Student: The target is the YrhB domain-containing protein from Kitasatospora: MIDREYAARAAQEDLDRRYAGRIVVAGVEAHELVWIVFYQSAPDPQTGRPGPRLGGNGPYLVDRLDGGLHRVSPTSYVSGLWEADYRRRVRKLPVPEPVEELHPSLTVHTVRPA

The starting minibinder is: MSFFEELEEEEEENYKEAIKFLRRLIKKLRKYEKEGKEEEKEKTKKLIKKVLEFMQDYIDEEPGKRFMDAVSSGKSIDEIEEELEKL

Predicted structure:
Amino acid sequence: MIDREYAARAAQEDLDRRYAGRIVVAGVEAHELVWIVFYQSAPDPQTGRPGPRLGGNGPYLVDRLDGGLHRVSPTSYVSGLWEADYRRRVRKLPVPEPVEELHPSLTVHTVRPA
Amino acid sequence: MSFFEELEEEEEENYKEAIKFLRRLIKKLRKYEKEGKEEEKEKTKKLIKKVLEFMQDYIDEEPGKRFMDAVSSGKSIDEIEEELEKL
């Protein structure tokens, strides 16, 4: 099983690659199949004040079993549409109800496969 | 392009995605109203509110309040769509 600290580290490595160290992991939540990893602007190193608030970025998902790194748009995250998509497409698990087809932008996007 | 410009572009794309998703939800409201599916219609309105709540930091306060009020107060679907297009 992949632990919380691994999930934070995996997401932080991708943030560092994308945003040159300006964005840091700000929280990790447990979900049935994944760790949900949130991030925010790094604090100002001289003052310690919070950086600009990020307000439109979707979280990372780190698979709790295999450690695969994924991301979802904020709309998919807030609406919950990512959950059935992850279960069916990424984990290849049955879903209890018919799933409405998603626009590709709302599907789970794999950053680094397991 | 600077770090801040790249981040702003990503946030702008996410905003456009949210607006497109809201338009799709309004189409579902019309479908459910036509079909008399009141439970599904109310669920769709709740989802619209959740998406709008995440968007609060991107939209002007006054148009956002009018849209939220239109969804919450039982305005017609035409009126709800009209307020969406002002965001």

Tutor: None of these binders has been made or tested, so structures and binding effects alike are predictions.

Student: What does E6M/F54Y do?

Tutor: This mutant ranks higher and becomes the parent. In binder helix 1, E6 only grazes target R18, whereas M6 lays its nonpolar chain against target Y19. In helix 2, Y54 keeps the phenylalanine's contacts with target G56, P74 and V78. Binder E10 loses its salt bridge to target R71. The new packing may explain the gain, but neither mutation is tested alone.

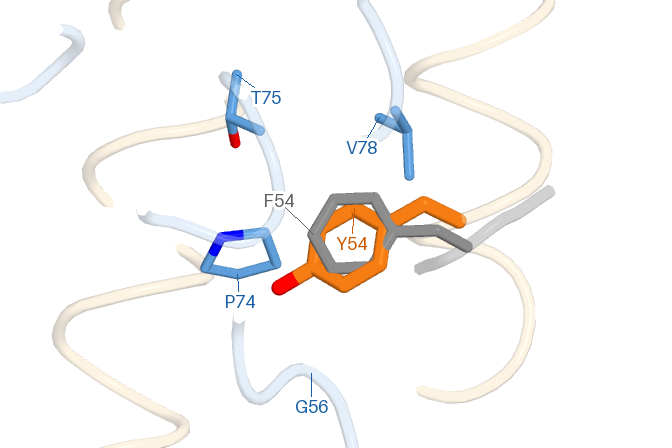
F54Y beside target G56, P74, T75 and V78, with the old side chain gray, the new one orange and the target's residues blue. These views use one predicted model apiece and draw its polar contacts as dashes; the text counts only contacts that most of the models share.

Student: What about M6E/F21L?

Tutor: Predicted affinity falls sharply. Returning to glutamate gives up the packing against target Y19. Further along helix 1, F21 lies against target T75, S79, L81 and L106, and the smaller leucine no longer reaches S79. Both losses of packing could contribute.

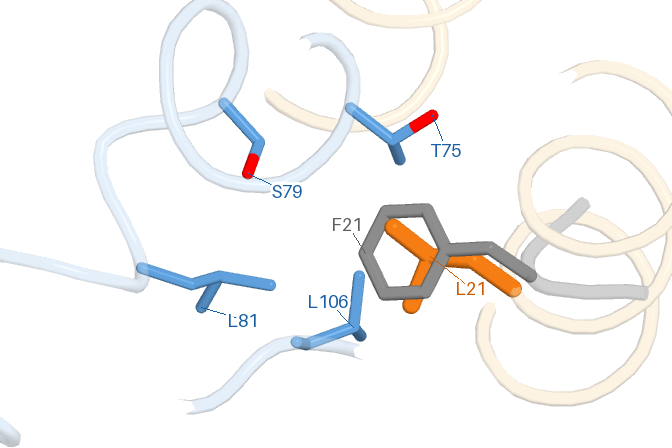
F21L with target T75, S79, L81 and L106.

Student: And M6Q/N14Q?

Tutor: It ranks about level with the parent, which stays. Q6 still rests on target Y19, so methionine may not be essential there. In helix 1, Q14 keeps the asparagine's contact with target P74 and adds G56. Elsewhere, binder Y54 gains a hydrogen bond to the target G55 backbone while binder E17 loses one to target S73, so gains and losses may cancel.

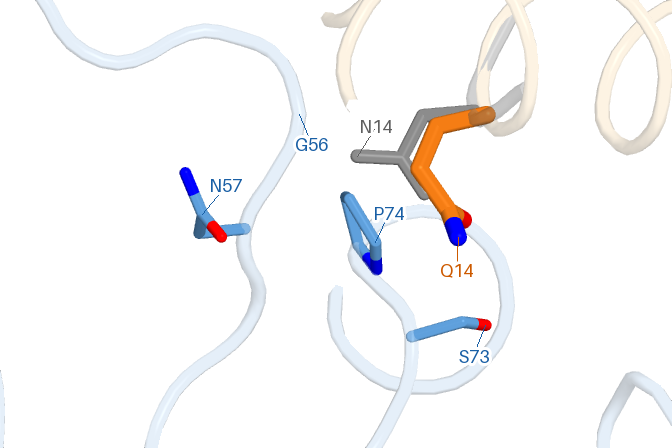
N14Q with target G56, N57, S73 and P74.

Student: How does L7V/V51Y fare?

Tutor: It is far inferior by the score. In helix 1, V7 touches target L54 as leucine does. In helix 2, V51 only brushes target V78, while Y51 packs against T75 and V78 and hydrogen-bonds to the T75 backbone. Those additions don't explain the drop, though binder Y54 does lose touch with target G56, perhaps because the new ring crowds the interface.

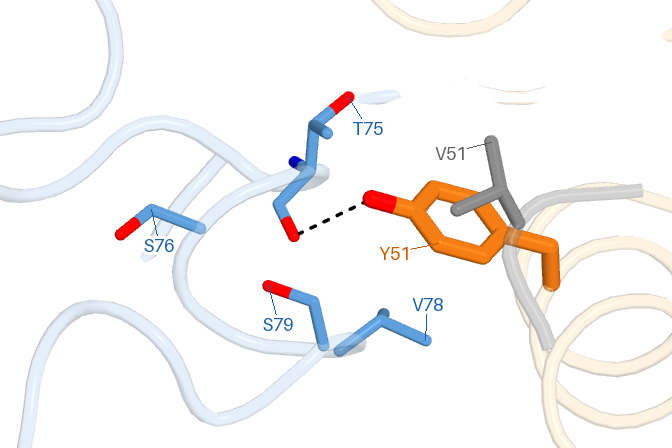
V51Y with target T75, S76, V78 and S79.

Student: What happens with E10R/K50Y?

Tutor: The mutant ranks much lower. In helix 1, R10 keeps the glutamate's hydrogen bond to target Y19 and adds one to N57, but loses the packing on Y19 and brings a positive charge close to target R71. Repulsion is a plausible cause, since position 50 in helix 2 hardly meets target V78 as either lysine or tyrosine.

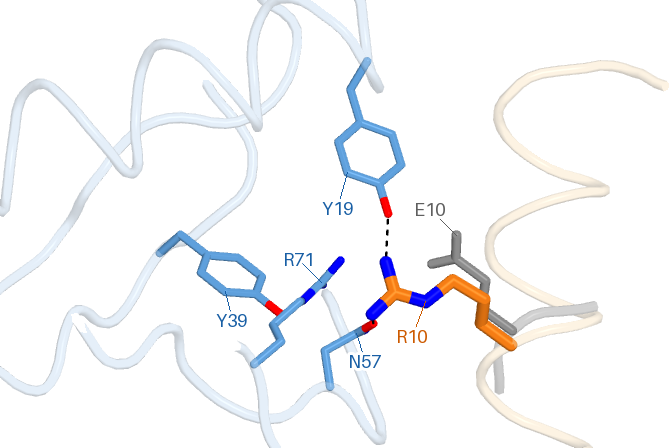
E10R with target Y19, Y39, N57 and R71.

Student: And F4Y/E10Q?

Tutor: Predicted affinity is essentially unchanged, and the parent stays. Near the start of helix 1, either ring rests on target P52. Q10 gives up the hydrogen bond and packing with target Y19 and only skims N57. Those contacts therefore look dispensable, which fits the idea that arginine's trouble is its charge.

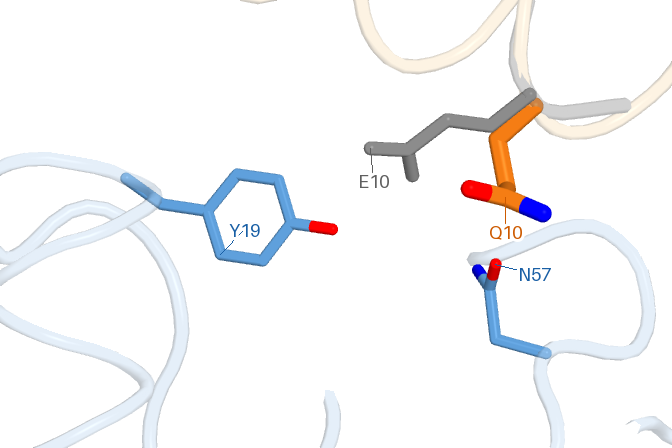
E10Q with target Y19 and N57.

Student: What comes of E17G/K28R?

Tutor: There is a steep fall in predicted affinity. Midway along helix 1, E17 hydrogen-bonds to target S73 and S105 and packs against S105 and L106. Glycine does none of this and also tends to destabilize helices. R28, later in that helix, preserves the lysine's salt bridge to target E100, making E17G the likelier cause.

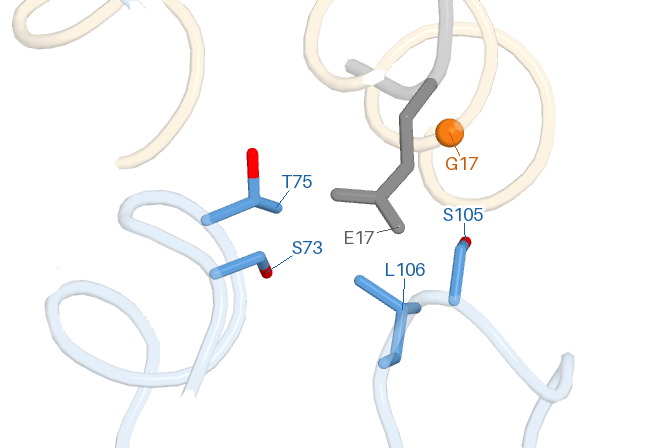
E17G with target S73, T75, S105 and L106.

Student: What about L7I/L47I?

Tutor: It is superior by the score, so the parent now carries E6M/L7I/L47I/F54Y. Binder position 7 still packs against target L54, and position 47, in helix 2, against target S79. Isoleucine branches closer to the backbone and may fit more snugly at either site, but the unchanged contacts don't explain the gain.

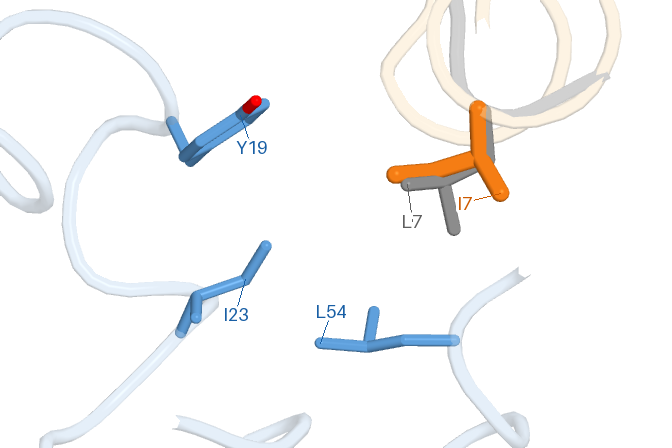
L7I with target Y19, I23 and L54.

Student: How does F21V/T44V do?

Tutor: It ranks far below the parent. V21 retains target T75 and L106 but falls short of S79 and L81. Position 44, in binder helix 2, makes no lasting target contact before or after, so the missing ring is the probable cause.

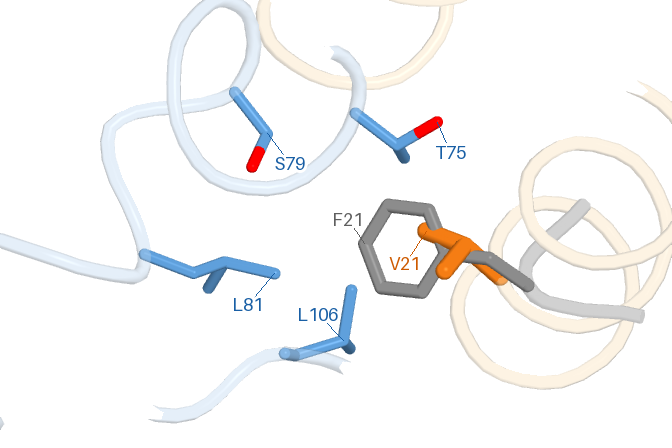
F21V with target T75, S79, L81 and L106.

Student: And F21V/S76T?

Tutor: Again predicted affinity falls a long way. Binder loop position 76 has no stable contact with the target as serine or threonine, and V21 loses target S79 and L81 as before. The same result with a different partner mutation strengthens the inference that this patch needs a large side chain.

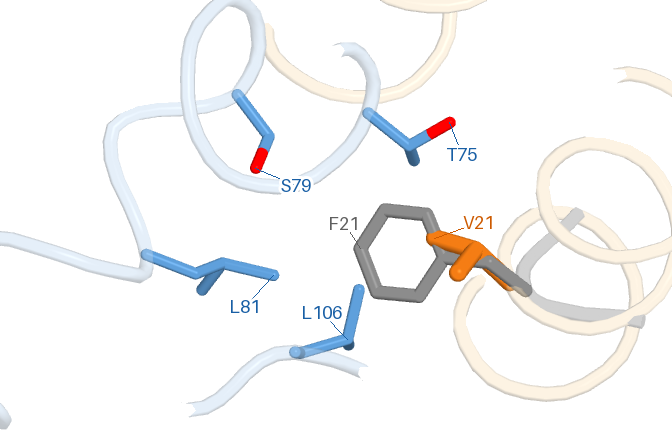
F21V, here paired with S76T, beside target T75, S79, L81 and L106.

Student: What does I47A/Y54E do?

Tutor: This mutant is markedly inferior by the score. Alanine is too short to keep I47's contact with target S79. E54 loses target G56 and puts a charge against the nonpolar P74 and V78. In the following binder loop, Y58 also loses its hydrogen bond to the target G55 backbone. Either mutation could be responsible.

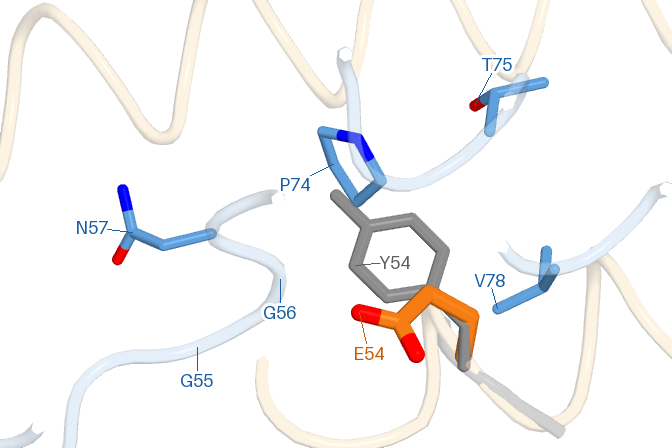
Y54E with target G55, G56, N57, P74, T75 and V78.

Student: And A18L/R24Y?

Tutor: It ranks much lower. In the parent's helix 1, A18 just grazes target T75 and R24 lies against target H103. The mutant's placement is too uncertain to read new contacts from. Leucine might be too bulky at position 18, or tyrosine might suit H103 poorly, but both are guesses.

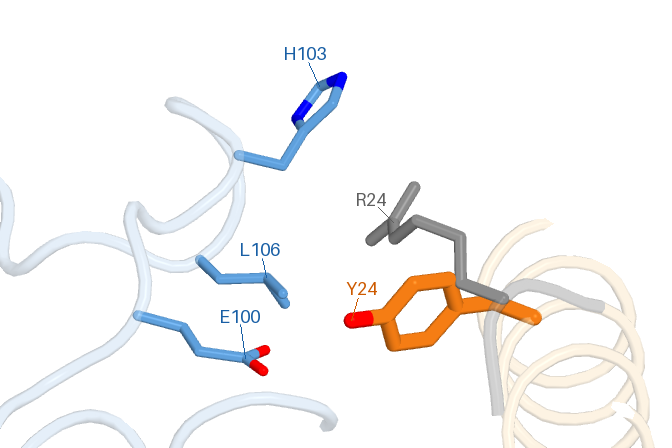
R24Y with target E100, H103 and L106.

Student: What about K28T/Y54K?

Tutor: Predicted affinity falls. The short, neutral T28 cannot keep the salt bridge to target E100. K54 still touches target P74 and V78, but, as with glutamate, the G56 contact disappears along with binder Y58's hydrogen bond to target G55. A flexible chain may be a poor substitute for a flat ring, though the lost salt bridge could matter too.

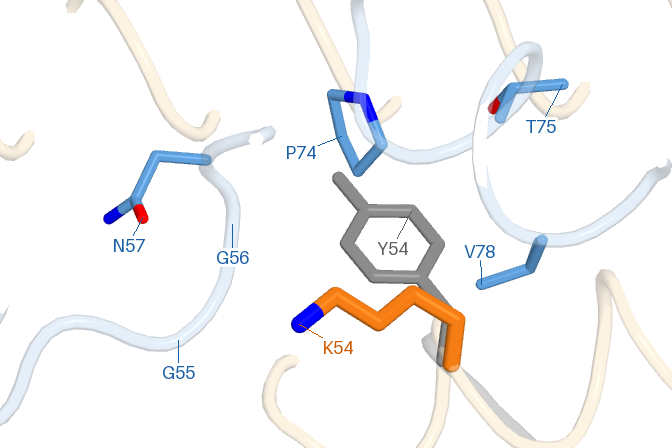
Y54K with target G55, G56, N57, P74, T75 and V78.

Student: How does M6F/V51A fare?

Tutor: By the score it is greatly inferior. In the parent, M6 packs against target Y19 and V51 lightly touches target T75, V78 and S79. The mutant has no reliable modelled position on the target, so the contacts cannot tell us whether the rigid ring or the smaller alanine is responsible.

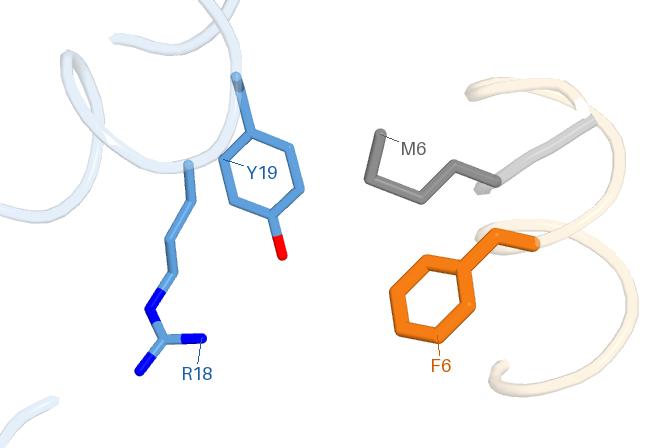
M6F with target R18 and Y19.

Student: And E11M/Y54S?

Tutor: The mutant ranks lower. In helix 1, E11 hydrogen-bonds to the target G55 backbone, while methionine merely brushes L54 and G55. The small S54 keeps only target V78, losing G56 and P74. Every nonaromatic residue tried at position 54 accompanies a drop, although always alongside another mutation.

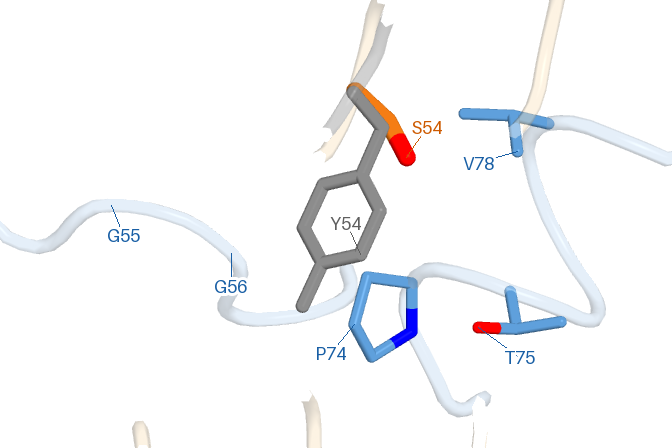
Y54S with target G55, G56, P74, T75 and V78.

Student: What happens with F21P/I47Y?

Tutor: Predicted affinity falls heavily. P21 loses target S79 and L81, and proline probably distorts helix 1. Y47 keeps target S79, adds G80 and hydrogen-bonds to E83, but the binder shifts on the target. Binder M6 leaves target Y19, and binder E17 loses its hydrogen bond to target S73 and its packing on S105. The new contacts apparently cannot make up for all this.

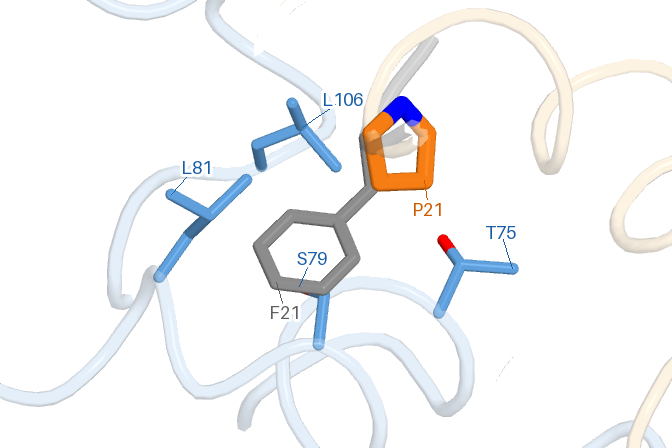
F21P with target T75, S79, L81 and L106, the old binder overlaid on the new pose.

Student: Which design is best overall?

Tutor: E6M/L7I/L47I/F54Y, which ranks above the start and has a confidently predicted interface: MSFFEMIEEEEEENYKEAIKFLRRLIKKLRKYEKEGKEEEKEKTKKIIKKVLEYMQDYIDEEPGKRFMDAVSSGKSIDEIEEELEKL

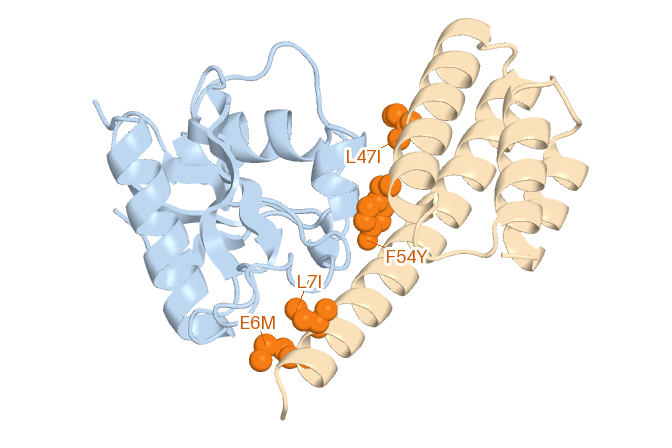
The final complex, with the target pale blue, the binder pale orange and the side chains that differ from the start as orange spheres.

Student: So what does this target want from a binder?

Tutor: The predictions favor aromatic rings at two binder positions: F21 against target T75, S79, L81 and L106, and Y54 against target G56, P74 and V78. The evidence is strongest for F21. They also favor M6 on target Y19, though glutamine seems tolerated, and isoleucines at 7 and 47, tested together, on target L54 and S79. Binder F3, never mutated, covers target Y19, R22 and I23.

Among polar contacts, they favor keeping binder E17 by target S73 and S105, and perhaps binder E11 by the target G55 backbone and a positive residue at 28 opposite target E100. Binder D57 pairs with target R53, and Y58 hydrogen-bonds to the target G55 and G56 backbone, but neither is varied.

With the caution that mutations come in pairs, the predictions argue against smaller residues or proline at binder position 21, glycine at 17, nonaromatic residues at 54, and a positive charge at 10 near target R71. Added bulk at 18, 47 or 51 also appears only in mutants that rank far lower, even where it brings new contacts.